# Nanobody substitutions against a YkgJ family protein

The target is a YkgJ family cysteine cluster protein from Bacillota.

Target sequence: MGDLPCKGCKGLCCGPVPISERELRHIKKHIKKMPAKRRDSLKNQQRFLGTCIFFDEANDCCGIHPVRPAICRAFGHHQNLVCFRKPEAASAKTYYPDEKAVGTLSIDFTWKDFG

Starting nanobody, numbered sequentially along the chain: QVQLVESGGALVQPGGSLRLSCAASGFTFNILLTRWYRQAPGKEREWVAAIASRGGRTTYEDSVKGRFTISRDDARNTVYLQMNSLKPEDTAVYYCAAWEFPYVGGSYRINYSLHWGQGTQVTVSS

In silico complex, binder last:
């Protein structure tokens, strides 16, 4: 779905996102299988207020890429989810996930809820 | 549809002060987080300050701590950035961004939006 210029971006748009109960379960399962050293490296990063708790600052990427919430999978390609480094990739359409949210990742659910 | 409009950018002398405004136009219910960013010529956009709606928590980038203050006026749907003791290094276009999660009828709707303003120029020059 388009190449977003994430290399060199410090997760400036990687903020809090709503997640469904299914997505929460998938993330919990993924974190449980993650090697402890990898999990600790993500957990112990300093973060600016509101930056996603799973953003990997060392590698400029999502630390839970295989289980990204629907919002994150759609990011950059919709008018409500614009990447400032490539705003032209956004269509005029608004993205709406199909599932009901149970909370906001990085606000309602933090590292204390995983692991 | 919500739009963010920054204002207050100007040319000022070193040591001067400015107050930037980030006003949300349109009908807004629930802004979770507002951040100020800046981008100097030839540089990457960087964090400046953030304010969360829940708990009122604020955070600042190290180089602006003690000089800049972020605040919000809920009645006007406006977030402010008070900038004191301005330095030439503060010269940049300043942008606000807001994470909106609208409630409608008290239900948890997935109408999540990230909104960016168009920016306001601050120039600090002797």
């Amino acid at each position: 779905m388009g190449d977003l210029p994430c290399k060199g971006c410090k997760g400036l748009c990687c903020g809090p996102v709503p997640i469904s109960e299914r997505e929460l379960r998938h993330i919990k399962k993924h974190i449980k299988k993650m090697p402890a050293k990898r999990r600790d490296s993500l957990k112990n990063q300093q973060r600016f207020l509101g930056t996603c708790i799973f953003f990997d600052e060392a590698n400029d990427c999502c630390g839970i890429h295989p289980v990204r919430p629907a919002i994150c999978r759609a990011f950059g390609h919709h008018q409500n989810l614009v990447c400032f480094r490539k705003p032209e990739a956004a269509s005029a359409k608004t993205y709406y996930p199909d599932e009901k949210a149970v909370g906001t990742l990085s606000i309602d659910f933090t590292w204390k809820d995983f692991g | 549809q919500v739009q963010l409009v920054e204002s207050g950018g100007a040319l000022v002398q070193p040591g001067g002060s400015l107050r930037l405004s980030c006003a949300a136009s349109g009908f807004t219910f629930n802004i979770l987080l507002t951040r100020w960013y800046r981008q100097a010529p030839g540089k990457e956009r960087e964090w400046v300050a953030a304010i969360a709606s829940r708990g009122g928590r604020t955070t600042y980038e190290d180089s602006v701590k003690g000089r800049f203050t972020i605040s919000r006026d809920d009645a006007r749907n406006t977030v402010y950035l008070q900038m004191n003791s301005l330095k030439p290094e503060d010269t940049a276009v300043y942008y606000c961004a807001a994470w909106e999660f609208p409630y409608v009828g008290g239900s948890y709707r997935i109408n999540y939006s990230l909104h960016w303003g168009q920016g306001t120029q601050v120039t600090v020059s002797s």

Every structure and binding outcome here is computed, and none is measured.

## CDR2 and CDR3

The first candidate combines R54->V and T59->W. Binder R54 forms a salt bridge with target D108, and binder T59 rests on target F48 and L49. Is the candidate predicted to bind at least as well as the starting design?

No, it falls far short, and the start remains the running best. The model cannot place it reliably on the target. A lost charge pair or crowding by tryptophan could be responsible.

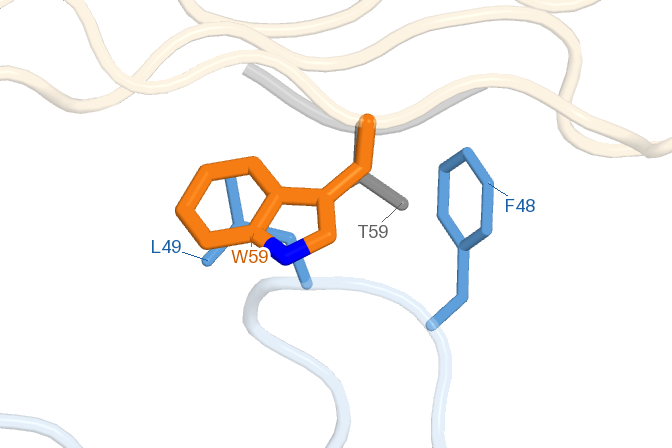
T59->W overlaid on the earlier pose near target F48 and L49, with the old side chain gray, the new one orange and target residues blue. The close-ups each come from a single predicted structure, whose polar contacts are dashed; the discussion ignores those that don't recur across predictions.

Next come Y112->E and S113->P. Binder Y112 lies against target P16, V17, P18, I71 and L81 and hydrogen-bonds with P16 and N80, while binder S113 grazes target N80. True or false: this pair is predicted to outperform the running best?

False, it does far worse and is dropped. No dependable binding pose emerges. Glutamate would bring charge into a nonpolar pocket, and proline could distort the adjoining backbone.

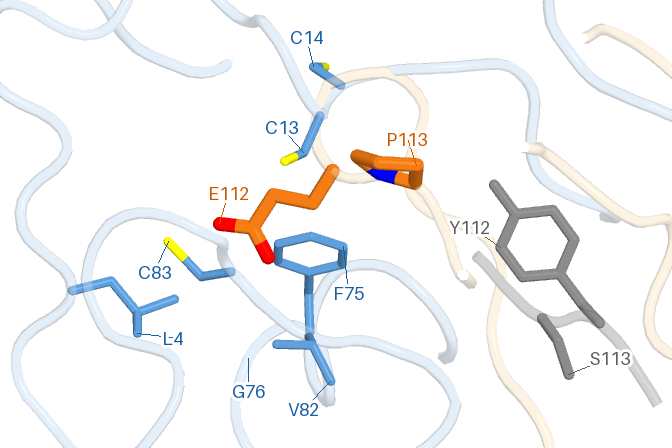
Y112->E and S113->P overlaid on the earlier pose, near target C13, F75 and V82.

F101->L and Y108->D replace binder rings that touch target P18 and A101, respectively. Is predicted binding preserved?

It is preserved and improved, so this becomes the running best. Binder L101 still meets target P18, binder D108 has no consistent partner, and binder R109 gains contact with target Y96. Smaller side chains may let the loop settle better, though neither substitution can be credited alone.

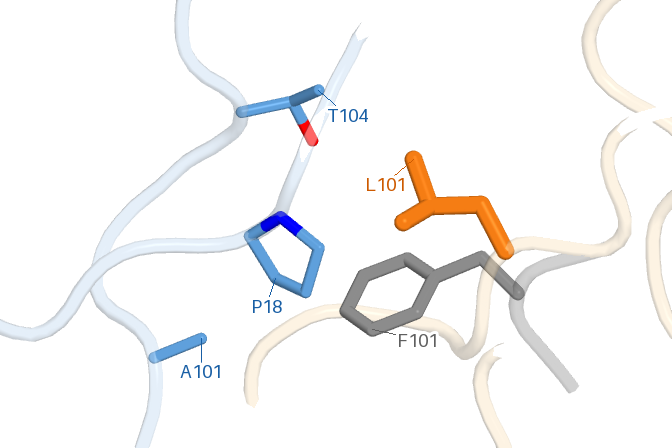
F101->L beside target P18, A101 and T104.

Binder W99 covers target C13, G15 and P16, and binder R109 leans on target Y96. How do W99->M and R109->Y together rate for predicted binding?

Most likely very harmful, and neither is kept. Binder M99 reaches only target P16, while binder Y109 touches target Y96 and P97. Hydrogen bonds from binder R35 to target T51 and from binder Y112 to target P16 disappear. The broad tryptophan ring may help seat its neighbors, but the new tyrosine could also be at fault.

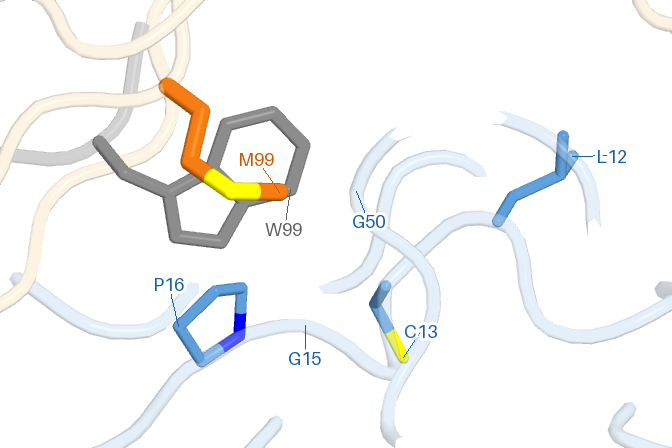
W99->M beside target C13, G15 and P16.

I51->E changes a binder residue that only brushes target L49, and P102->G changes one with no regular target contact. Is the pair expected to at least equal the running best?

Yes, it surpasses it, and both substitutions carry forward. Binder E51 and G102 engage the target no more than their predecessors. Binder R35 gains a hydrogen bond to the backbone of target F48, and binder L33 leaves target L49. The local contacts do not explain the gain.

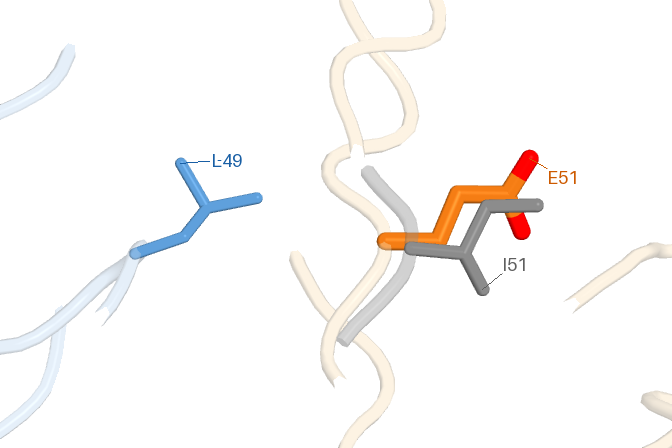
I51->E near target L49.

R109->Y and S113->I alter the binder's contact with target Y96 and its light touch on target N80. True or false: this candidate should beat the running best in modelled binding?

False, it trails by a wide margin and is set aside. Binder I113 presses against target N80, but binder Y109 finds no lasting partner, and binder R57 loses target L49. Both candidates with R109->Y fare badly, which casts suspicion on it without isolating it.

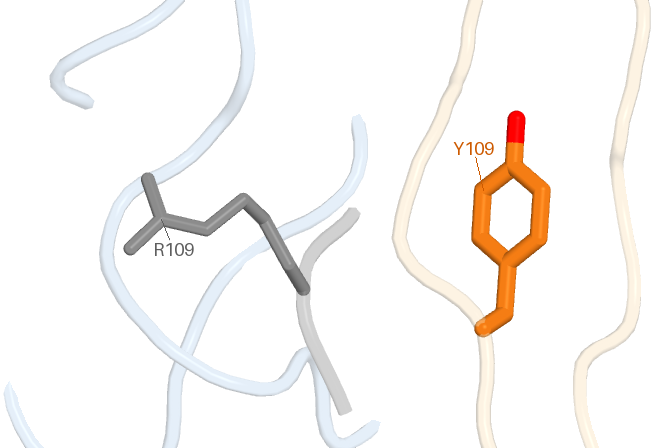
R109->Y, with the old binder overlaid on the new pose and no target residue close enough to draw.

## Contacts across the three loops

Binder R35 hydrogen-bonds to target T51 and the backbone of L12, F48 and L49, while binder R109 touches target Y96. Does predicted binding survive R35->M with R109->V?

Yes, it is essentially preserved, and the running best stays. Binder M35 touches target F48 without those hydrogen bonds, binder V109 meets target P18 and P97, and binder T59 gains a hydrogen bond to the backbone of target L49. The new contacts may offset the losses.

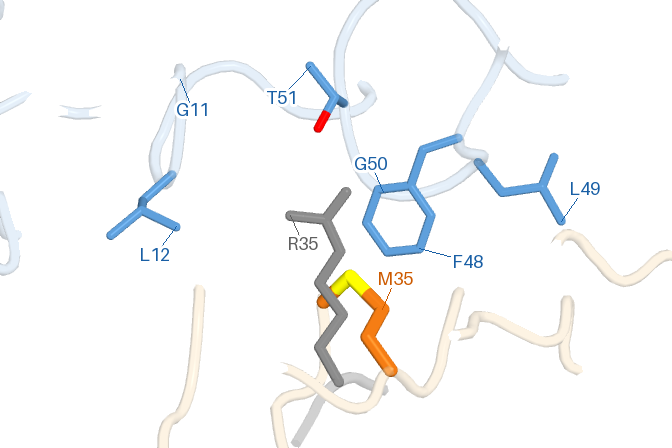
R35->M among target L12, F48, L49 and T51.

Binder Y103 makes only glancing contact with target A101. How does Y103->P rate for expected binding?

Neutral, most likely, and it is not adopted. The proline has no persistent target contact, suggesting that the ring contributes little at this edge.

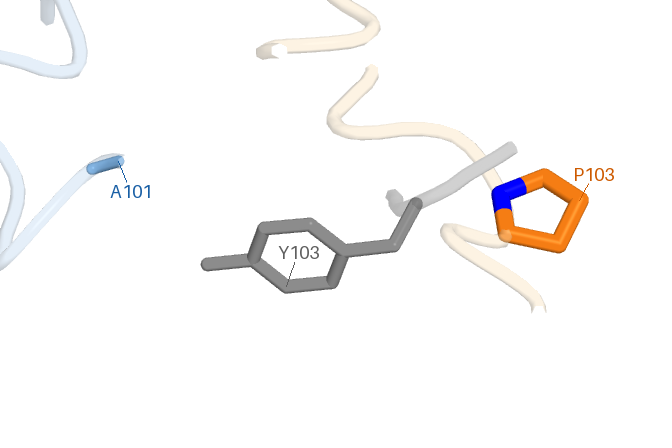
Y103->P near target A101.

A52->T and N111->L change binder residues that sit against target L49 and Y96, respectively. Does predicted binding reach the bar set by the running best?

Yes, it matches the running best without replacing it. Both new side chains keep the same partners, while binder R45 picks up target L12 and binder W47 picks up target K10. Similar size may let leucine stand in for asparagine.

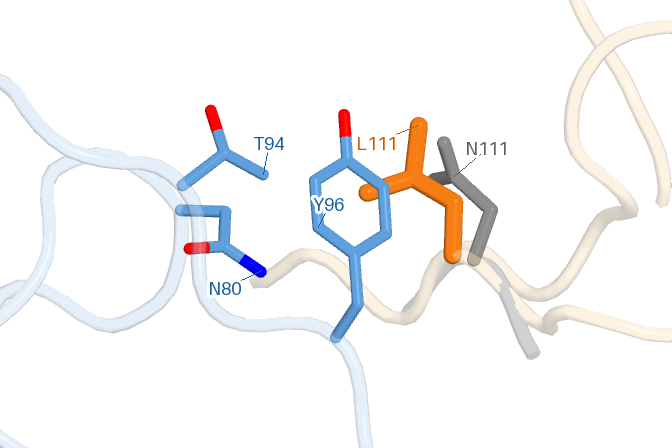
N111->L beside target N80, T94 and Y96.

L101->S shortens the binder side chain resting on target P18. True or false: the candidate is predicted to outperform the running best?

False, the two roughly tie, and leucine stays. Serine only skims target P18, binder L33 loses target P16, and binder I110 loses target A101. A large nonpolar side chain appears unnecessary here.

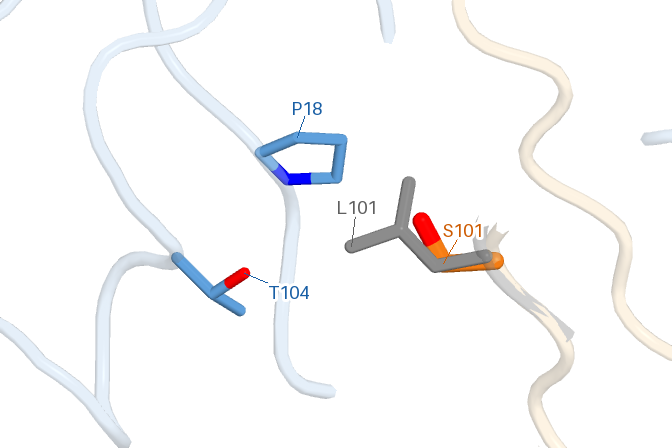
L101->S beside target P18 and T104.

In the running best's model, binder D108 now lies against target K100 and forms a salt bridge with it. Is computed binding preserved when D108->Y restores the starting residue?

Yes, it is about the same, and aspartate stays. Tyrosine makes no stable contact, while binder W116 gains a hydrogen bond to the backbone of target V82. The salt bridge seems dispensable, perhaps because water competes for its charges.

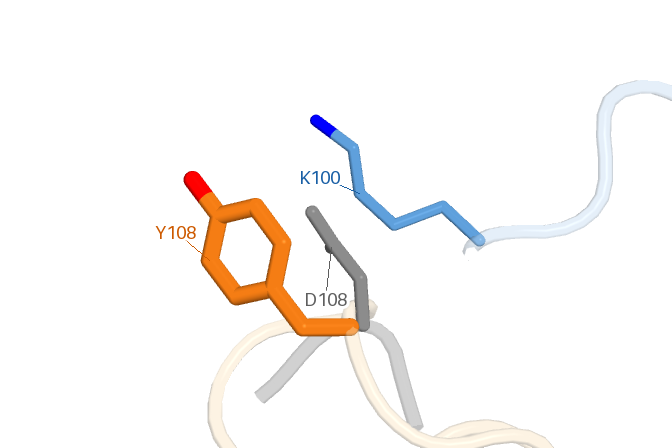
Binder D108->Y beside target K100.

## The end of CDR3

Binder L114 nestles against target C13 and F75 and shares a backbone hydrogen bond with target N80. How does L114->Y rate for predicted binding?

Harmful, most likely, so leucine is retained. Tyrosine keeps those contacts, but the surroundings shift: among other changes, binder W116 loses target C13 and binder Y37 gains target F84. The larger ring may crowd its neighbors.

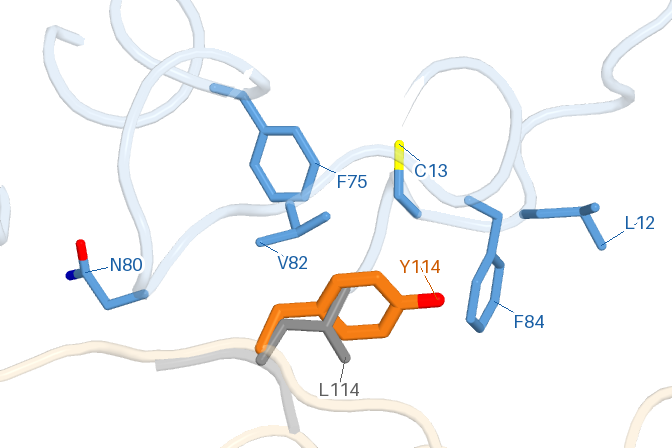
L114->Y among target C13, F75, N80 and F84.

Y112->S removes the binder ring lying among target P16, V17, P18, I71 and L81. Is this candidate expected to bind at least as well as the running best?

No, it falls far short and is discarded. Serine retains only target P18, and the hydrogen bonds with target P16 and N80 vanish. New loop contacts around target Y95 and P97 do not compensate. As the only substitution, it points to tyrosine as an anchor that both fills the pocket and bonds to the target's backbone.

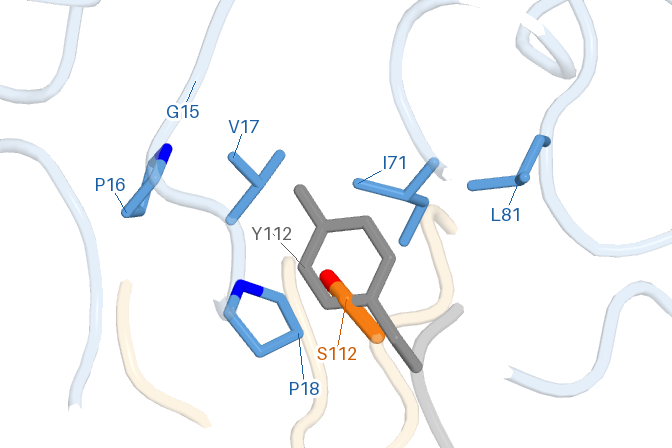
Y112->S among target P16, V17, P18, I71 and L81.

## Around target L49 and along CDR3

Binder A50 sits against target F48 and L49, and binder I110 against target P18, P97 and A101. True or false: A50->I with I110->M is predicted to outperform the running best?

False, it underperforms and is not kept. Binder M110 holds the same partners, but binder I50 loses target F48. Binder R35 trades its hydrogen bonds with target F48, L49 and T51 for bonding to the backbone of G50. Branched isoleucine may crowd this patch, although the more flexible methionine could share the blame.

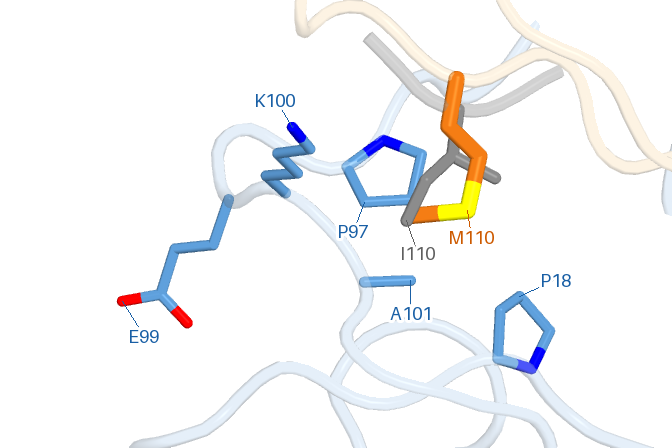
I110->M beside target P18, P97 and A101.

Binder L33 contacts target P16 and G50, and binder S113 just reaches target N80. Is modelled binding preserved with L33->G and S113->P?

No, it is greatly reduced, and the running best stands. The model finds no convincing placement. Glycine removes a nonpolar contact, while proline restricts the backbone between binder Y112 and L114, both bonded to target N80. Either could explain the loss.

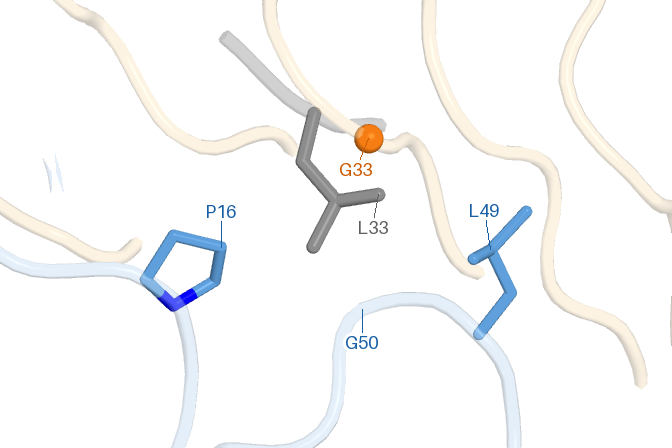
L33->G beside target P16, L49 and G50.

Binder A52 offers only a methyl group to target L49. How does A52->L rate for predicted binding?

Beneficial, most likely, and it becomes the running best. Leucine keeps target L49 and also reaches target I107, while binder W47 gains target K10. The longer side chain plausibly bridges these nonpolar residues, which the shorter threonine tried earlier does not.

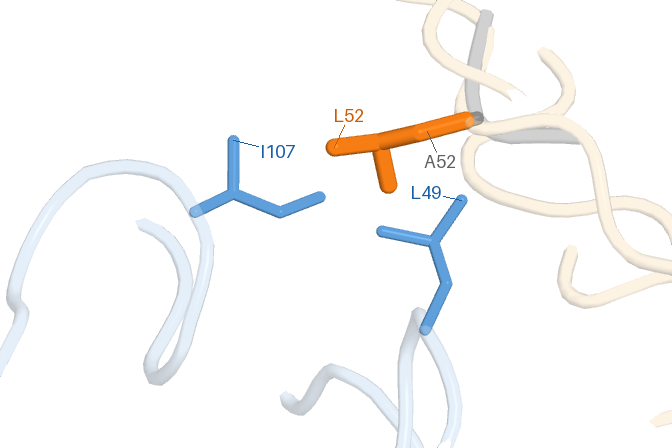
A52->L beside target L49 and I107.

## The whole interface

The overall best carries I51->E, A52->L, F101->L, P102->G and Y108->D, and its predicted binding is far better than that of the start.

Final sequence: QVQLVESGGALVQPGGSLRLSCAASGFTFNILLTRWYRQAPGKEREWVAAELSRGGRTTYEDSVKGRFTISRDDARNTVYLQMNSLKPEDTAVYYCAAWELGYVGGSDRINYSLHWGQGTQVTVSS

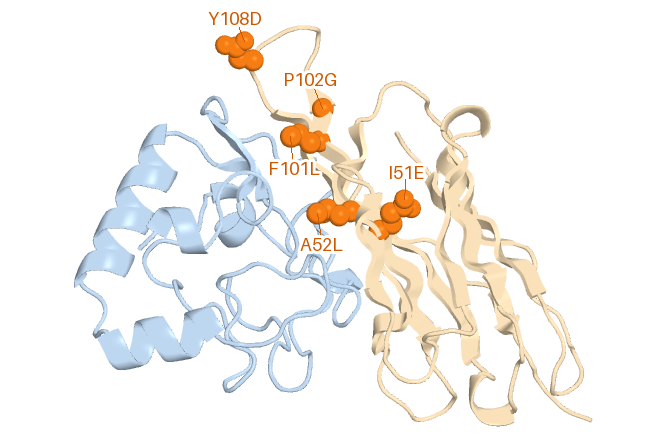
The final complex, with the target pale blue, the binder pale orange and side chains that differ from the start as orange spheres.

The predictions favor a binder anchored by Y112 in the pocket formed by target P16, V17, P18, I71 and L81. They prefer leucine to tyrosine at binder 114, against target C13 and F75, and favor a nonpolar side chain at binder 52 long enough to span target L49 and I107. Paired substitutions give less certain support for keeping binder L33, R54, T59 and W99, along with a small residue at 50. Binder E51 and G102 are favored as a pair, for unclear reasons.

Binder positions 101, 103, 108 and 111 accept the alternatives tried, and even the hydrogen bonds of binder R35 can be traded away when R109->V accompanies the change. The predictions argue most clearly against removing the ring at binder 112 or adding one at 114. They also suggest avoiding tyrosine at binder 109 and proline or isoleucine at 113, though these appear only alongside other substitutions.